# Substitutions in a minibinder against a Halobacteriales phosphoesterase

The target is a phosphoesterase from Halobacteriales.

Target sequence: MIAVFADTHETDSPQLSESADQTLEDAEYVVHAGDFTTPAVHDAFDRRAEELLAVQGNSDTPALCDRLPRVRTVDWEGWTLLVTHGHEHDSTTLPLLGREREADLAIVGHTHRPGIEEIGGLPVVNPGSHADPRGGPPTYAQLQGRDGRIAVDVRNVEGESVSRRCVDME

Starting binder sequence: QRYIDGVAALIRTKDGETSVLVAVVVKDENGKEDYYYFKIPLENPDENTRFRLIVELDGDEVTVELIRLSQ

Co-folded model of the target and the binder:
């Protein structure tokens, strides 16, 4: 299972709900799609995660941006996941980047709008923001592999699903 | 009526072969979007290689032409 966060926008610590904390602790990978925003918050995620896979966002401090890539790929259970914050891409460039990296799914942040959508043939997951939601509840996401599919589940801070979709990866 | 709403391009080298990858987004008057993808070989490029893309929508067909520029 992969735990997915973005746009946590904290200065000292992650400030996660009990359900988000448990998901982070249970995950084999923790993906953070950027805007932590400080090295302290990043390092707190890194200490707790079995493996933190992170990219920089537009609000991350310069010191953190020097440590993180703008774009990365994650190989997981035979799938390729693209991770980028999304502030440097739009609905034309993002799916092209996905094709360039041979990605099956993209994980983004930036808008603070949680959801699962398809852009130009690319499934795109935004976990939303845990600390600074915009027009919706504070959220995070998790990914699970099931029978040749990825089950994508966006959850509120109580651990209740607010959006769920299985994505076929064949 | 359909029109070109966006164009993006990337250069990819894989297995020693370099290509220009192109995405073209076509939109109609109702806001429906269609995506078209092209992969165009780019022979023997270097860091000074420059090119131009010509993208056209002719009826139902999207075409992309790669023109290598002299420098």
């Amino acid at each position: 299972m992969i735990a997915v966060f973005a746009d946590t926008h904290e200065t000292d610590s992650p400030q996660l709900s009990e359900s988000a904390d448990q998901t982070l602790e249970d995950a084999e990978y923790v993906v953070h799609a950027g805007d932590f925003t400080t090295p302290a918050v990043h390092d707190a995620f890194d200490r707790r995660a079995e493996e933190l896979l992170a990219v920089q966002g537009n609000s991350d401090t310069p010191a953190l941006c020097d440590r993180l890539p703008r774009v990365r790929t994650v190989d997981w259970e035979g799938w390729t996941l693209l991770v980028t914050h999304g502030h440097e891409h739009d609905s034309t460039t993002l799916p092209l980047l996905g094709r360039e990296r041979e990605a099956d799914l993209a994980i983004v942040g930036h808008t603070h709008r949680p959801g699962i959508e398809e852009i130009g043939g690319l499934p795109v997951v935004n976990p939303g923001s845990h600390a600074d939601p915009r027009g919706g509840p504070p959220t995070y996401a998790q990914l699970q592999g099931r029978d040749g599919r990825i089950a994508v589940d966006v959850r509120n801070v109580e651990g209740e699903s607010v959006s769920r979709r299985c994505v076929d990866m064949e | 009526q359909r029109y070109i709403d966006g164009v993006a391009a990337l250069i990819r080298t894989k297995d020693g072969e370099t290509s220009v990858l192109v995405a073209v987004v076509v939109k109609d008057e109702n806001g429906k979007e269609d995506y078209y993808y092209f992969k165009i070989p780019l022979e023997n490029p270097d860091e000074n290689t420059r090119f131009r893309l010509i993208v056209e929508l002719d009826g139902d067909e999207v075409t992309v032409e790669l023109i290598r520029l002299s420098q």

All structures here are computed, and every effect on binding is a prediction drawn from them, not a measurement.

## 1. A23P/Y37W

In the starting binder, the first reference, A23 on strand 2 contacts target L96, while Y37 on strand 3 lies against target R99 and hydrogen-bonds to the backbone of target G120. With A23P/Y37W, predicted binding is much weaker. The binder cannot be placed reliably, plausibly because proline lacks a backbone NH and disrupts strand pairing, although neither substitution is tested alone.

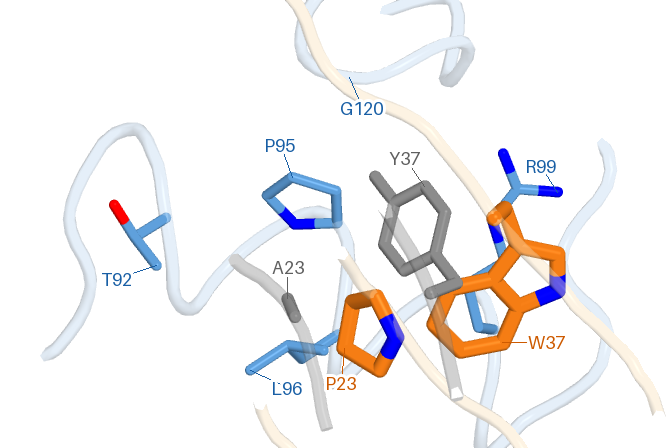
A23P/Y37W near target L96, R99 and G120, with old side chains gray, new ones orange and target residues blue. These views use one predicted model apiece and draw its polar contacts as dashes; the discussion ignores those that don't recur across predictions.

## 2. R12S/K14L

R12S/K14L replaces two strand 1 residues that form salt bridges with target E102; R12 also contacts target E100. The pair is predicted to be deleterious. The binding mode becomes uncertain, and since neither serine nor leucine is charged, lost attraction to this acidic patch is the likely cause.

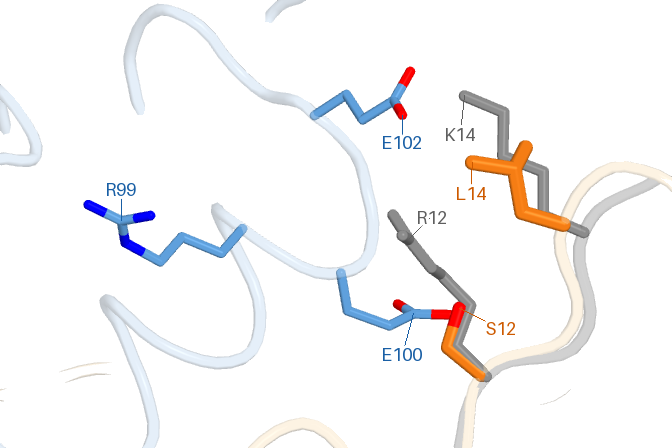
R12S/K14L, overlaid on the reference pose, near target E100 and E102.

## 3. A8F/A23M

A8F/A23M enlarges two alanines: A8 on strand 1, which meets target T92 and T93, and A23, which meets target L96. The predicted effect is strongly negative. No dependable complex emerges. The alanines probably let the binder's sheet lie close to the target helix, leaving little room for bulky groups.

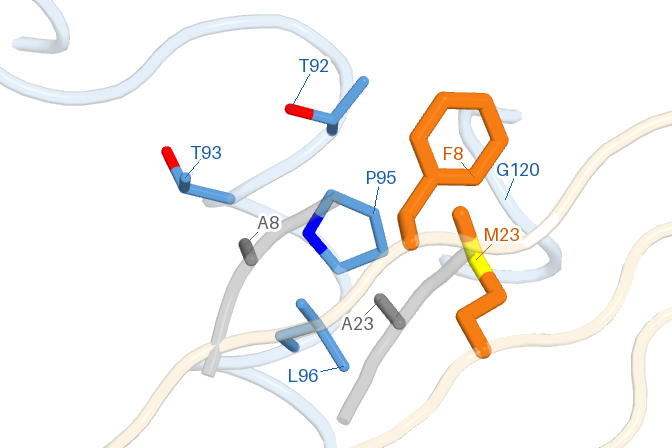
A8F/A23M beside target T92, T93 and L96.

## 4. L10I/L21M/N44G

L10I/L21M/N44G alters two leucines and a loop residue. L10 on strand 1 contacts target L96 and E100, L21 on strand 2 contacts target E100, and N44 has no persistent partner on the target. Predicted binding is much stronger, and this variant becomes the reference.

Both new strand residues keep the old contacts, with I10 adding target L97 and M21 adding target R99. Binder Y37 now also reaches target L96, while G44 stays unengaged. Branched isoleucine may fit the helix's leucines better, and flexible methionine may follow the aliphatic stems of arginine and glutamate, but the individual contributions are unresolved.

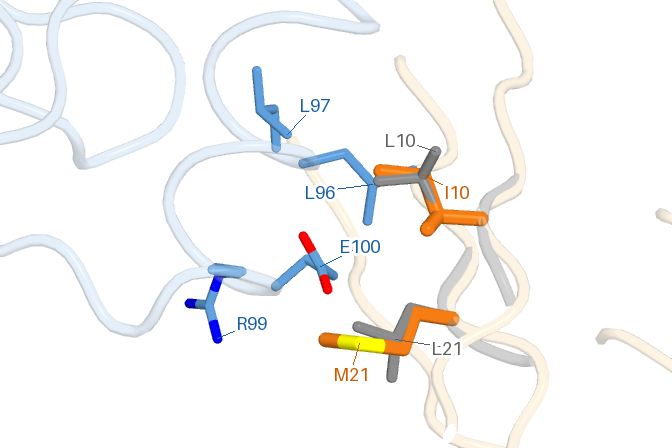
L10I/L21M with target L96, L97, R99 and E100.

## 5. V7A/I10L/Y37W

Binder V7 only grazes target T92, I10 contacts target L96, L97 and E100, and Y37 contacts target L96 and R99 while hydrogen-bonding to the G120 backbone. V7A/I10L/Y37W is predicted to be neutral, and the reference is unchanged.

A7 remains marginal, and L10 gives up target L97. W37 lacks the hydrogen bond but covers target P95, L96, R99 and G120. Elsewhere, binder A8 loses target T93 and binder Y35 loses target P95. The broader indole ring may offset these losses, and its tolerance here points toward proline as the main problem in step 1.

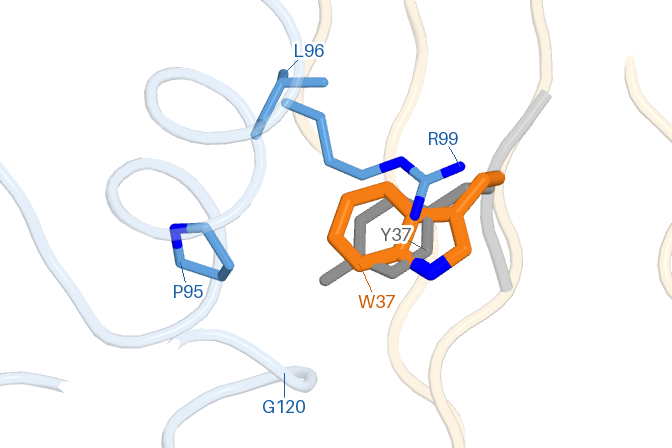
Y37W with target P95, L96, R99 and G120.

## 6. K14H/Y37Q

K14H/Y37Q exchanges the lysine paired with target E102 and the tyrosine spanning target L96, R99 and G120. The modelled interface deteriorates sharply, leaving no well-defined arrangement. Histidine is mostly uncharged at neutral pH and glutamine has no aromatic face, so both charge pairing and packing probably suffer.

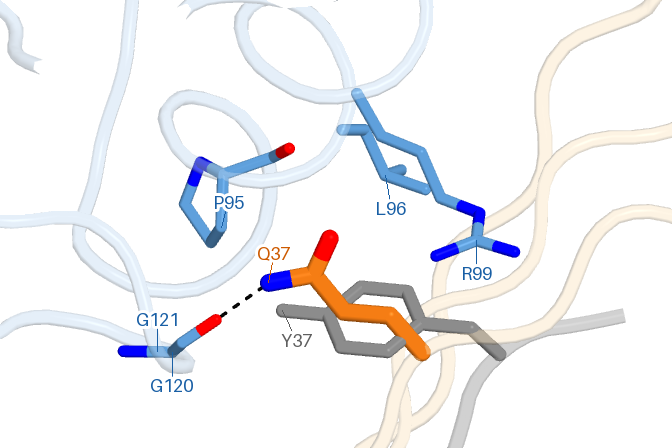
Y37Q near target L96, R99 and G120.

## 7. A8E/A23V

In the reference, binder A8 touches target T93 and binder A23 touches target L96. A8E/A23V is expected to hurt considerably. The new contacts cannot be assigned with confidence. Burying a carboxylate against the helix would be costly, and even valine's extra methyl groups may crowd target L96.

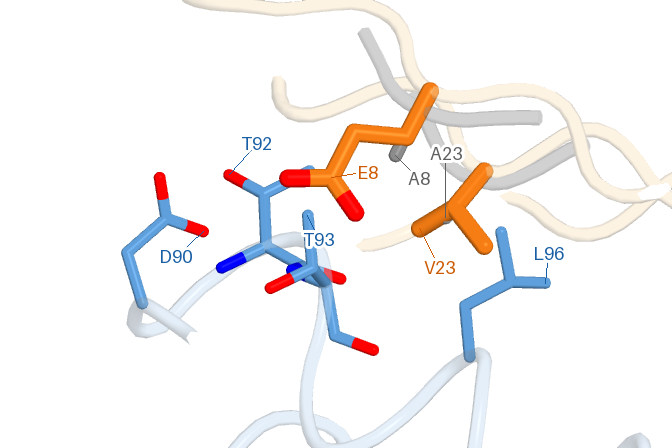
A8E/A23V, superposed on the reference pose, near target D90, T92, T93 and L96.

## 8. G6L/R12K

G6L/R12K changes two strand 1 positions. G6 only brushes target T92, whereas R12 rests against target E100, hydrogen-bonds to its backbone and forms a salt bridge with target E102. Predicted binding is far weaker, and the binder's placement is unreliable. Lysine keeps the charge but may not reproduce arginine's spread of hydrogen bonds; leucine might also obstruct the approach to target T92.

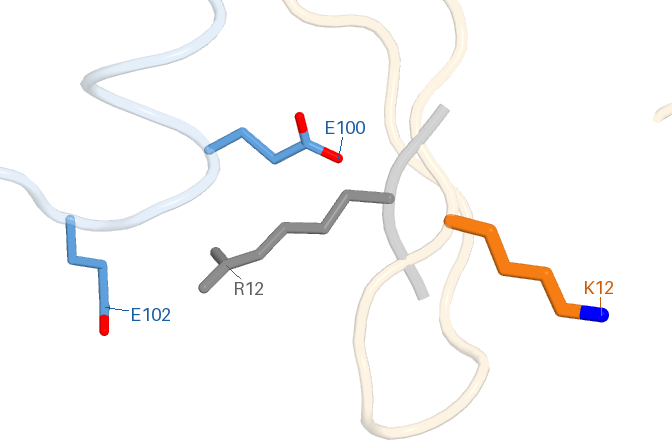
R12K beside target E100 and E102.

## 9. V25Q/E33S

V25Q/E33S replaces a strand 2 valine that contacts target T92 and a strand 3 glutamate with no lasting target contact. The pair is predicted to be beneficial and is carried forward as the new reference.

Q25 hydrogen-bonds to target S91 and T92, and binder A8 regains contact with target T92. S33 likewise has no stable partner. An amide plausibly suits these hydroxyl-bearing residues better than valine does, although removing a negative charge at binder position 33 may also contribute.

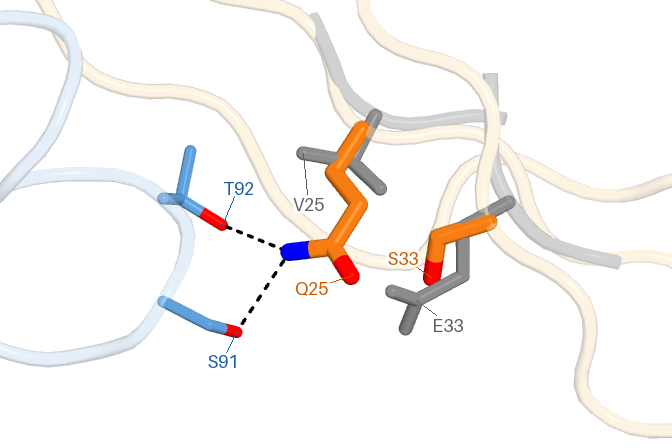
V25Q/E33S with target S91 and T92.

## 10. M21A/Q25V

M21A/Q25V shortens the methionine lying along target R99 and E100 and reverts the glutamine bonded to target S91 and T92. The predicted effect is large and negative.

A21 reaches only target E100, and V25 touches target T92 without hydrogen bonds. Binder I10 and R12 both lose their packing against target E100, and R12 loses its salt bridge with target E102. A new bridge from binder K39 to target E100 does not compensate. The spread of losses suggests that methionine helps seat the neighbouring side chains.

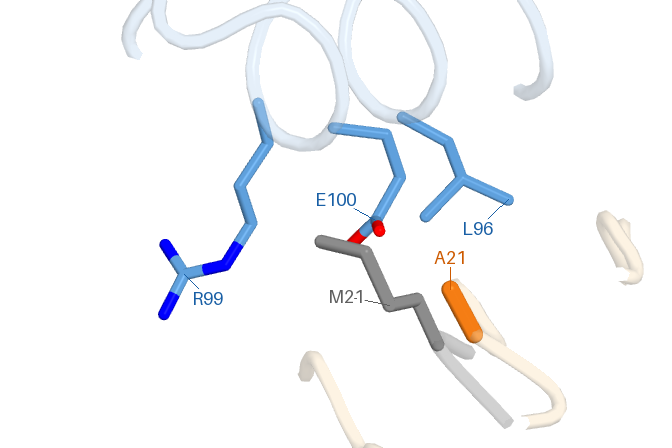
M21A near target L96, R99 and E100.

## 11. G6Q/A9V/M21E

Binder G6 and A9 make only glancing contact with target T92 and L96, respectively, while M21 lies against target R99 and E100. G6Q/A9V/M21E is predicted to be highly deleterious. The models do not settle on a bound position. Repulsion between binder E21 and target E100 is one plausible cause, confounded by the added bulk on strand 1.

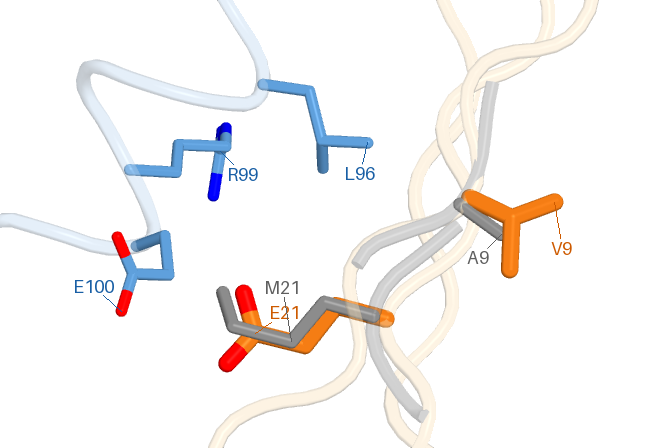
A9V/M21E, placed on the reference pose, near target L96, R99 and E100.

## 12. A8Q/I10Y/M21L

A8Q/I10Y/M21L affects residues along the target helix: A8 faces target T92 and T93, I10 faces target L96, L97 and E100, and M21 faces target R99 and E100. The modelled interface deteriorates severely. No trustworthy contacts remain to inspect, but glutamine and tyrosine may be too large for their sites, and leucine may forfeit methionine's reach.

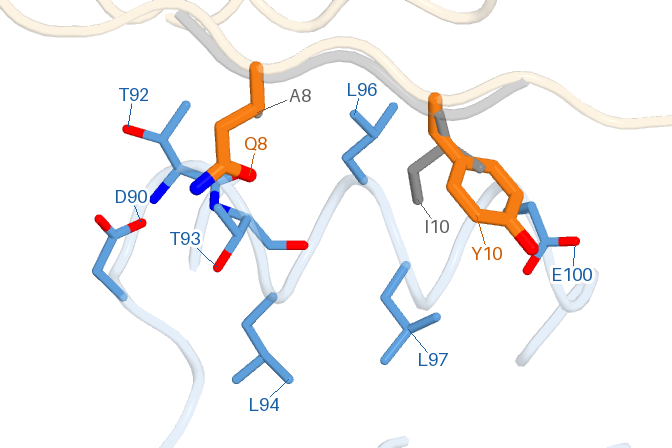
A8Q/I10Y, overlaid on the reference pose, near target T92, T93, L96, L97 and E100.

## 13. G6L/A8G

G6L/A8G adds a side chain at the fringe of target T92 and removes the methyl group that contacts target T92 and T93. The combination is expected to hurt greatly, and the docking geometry is unresolved. Glycine offers less packing and favors strands less than alanine does. G6L, shared with step 8, could also be responsible.

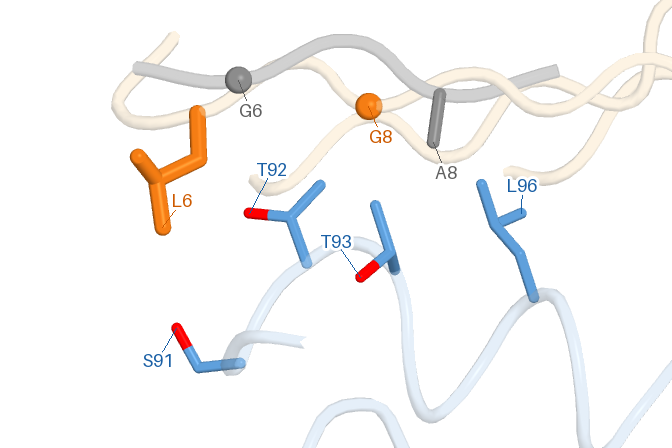
G6L/A8G beside target S91, T92 and T93.

## 14. I10V/Y35T

I10V/Y35T shrinks two side chains. I10 contacts target L96, L97 and E100, while Y35 on strand 3 lies against target S91, P95 and G120 and hydrogen-bonds to the S91 backbone. Predicted binding is much weaker, with no clear bound orientation. Threonine retains a hydroxyl but is probably too short to replace tyrosine, and valine offers the helix less nonpolar surface.

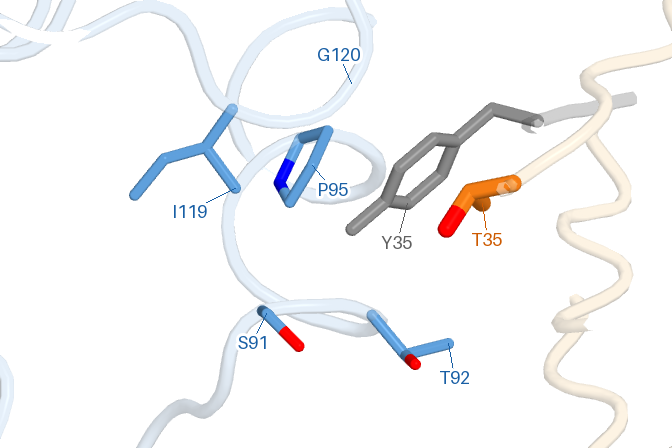
Y35T near target S91, P95 and G120.

## 15. R12I/A23S/Y35L

Binder R12 contacts target E100 and pairs with target E102, A23 meets target L96, and Y35 engages target S91, P95 and G120. For R12I/A23S/Y35L, the predicted effect is strongly negative. The complex is too uncertain to interpret. Possible causes include the lost charge, a polar hydroxyl facing leucine, and removal of the tyrosine's ring and hydrogen bond.

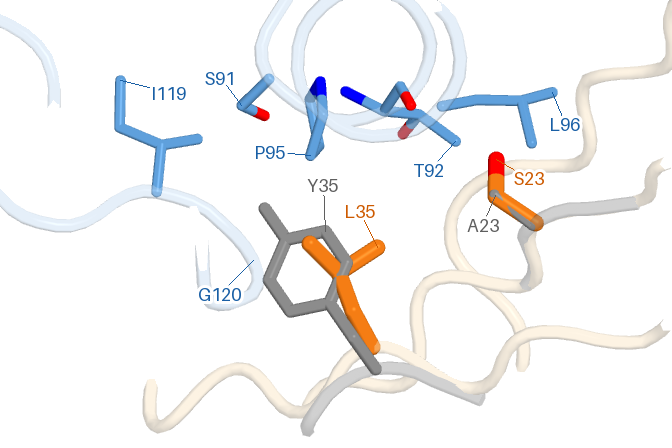
A23S/Y35L, superposed on the reference pose, near target S91, P95, L96 and G120.

## 16. A8V/V22P/Y37D

A8V/V22P/Y37D spans three strands. A8 contacts target T92 and T93, V22 only skims target L96, and Y37 covers target L96, R99 and G120, hydrogen-bonding to the glycine's backbone. The set is predicted to be severely deleterious and yields no reliable placement. Proline may distort strand 2, valine may crowd the helix, and aspartate cannot supply aromatic packing.

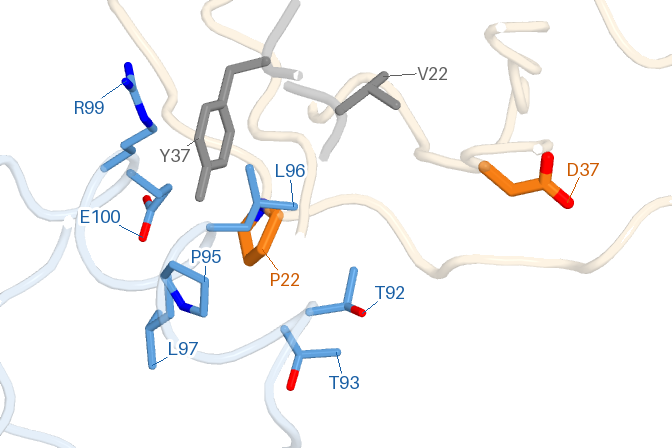
V22P/Y37D, placed on the reference pose, near target P95, L96 and R99.

## 17. M21K/A23W

M21K/A23W replaces the strand 2 residues that contact target R99 and E100 (M21) and target L96 (A23). Predicted binding is far weaker, and the binding mode is undetermined. Tryptophan probably cannot fit where alanine sits. Lysine could in principle pair with target E100, but it also brings a positive charge near target R99.

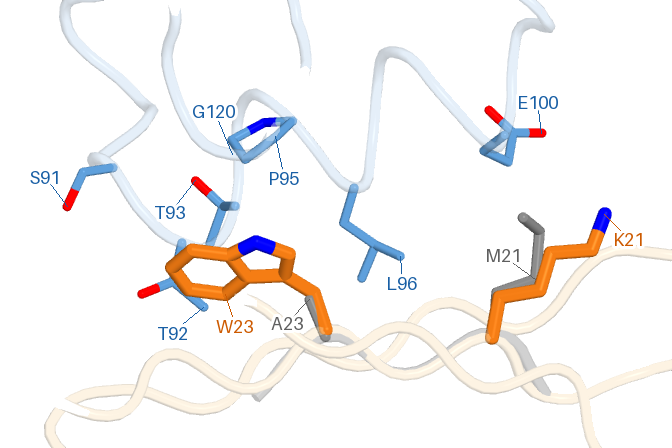
M21K/A23W, overlaid on the reference pose, near target P95, L96 and E100.

## Final design and target preferences

The best design is the reference from step 9, carrying L10I/L21M/V25Q/E33S/N44G. Its predicted binding is much stronger than that of the starting binder, and its interface is modelled with confidence.

Final binder sequence: QRYIDGVAAIIRTKDGETSVMVAVQVKDENGKSDYYYFKIPLEGPDENTRFRLIVELDGDEVTVELIRLSQ

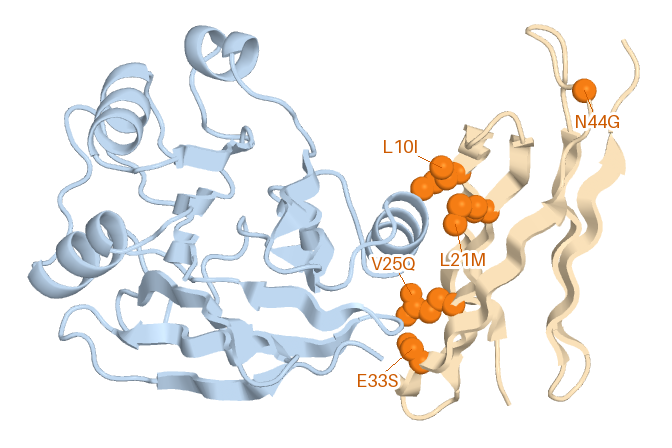
The final complex, with the target pale blue, the binder pale orange and side chains that differ from the start as orange spheres.

The predictions favor a sheet lying close against the target helix from T92 to E100. Alanines at binder positions 8 and 23 meet target T92, T93 and L96. Beside them, medium-sized nonpolar side chains cover target L96, L97, R99 and E100: methionine at 21 and isoleucine at 10, where leucine also appears tolerable.

Around this core, the models favor binder R12 and K14 opposite target E102, and a hydrogen-bonding glutamine at 25 opposite target S91 and T92. Tyrosines at binder positions 35 and 37 combine ring packing with hydrogen bonds to the target backbone, and tryptophan at 37 is accommodated in one combination.

The predictions disfavor variants with proline in strand 2, replacements for either core alanine, larger residues at 6, a short or charged residue at 21, or loss of the basic pair or aromatic rings. Because every step combines substitutions, these preferences for individual positions remain inferences.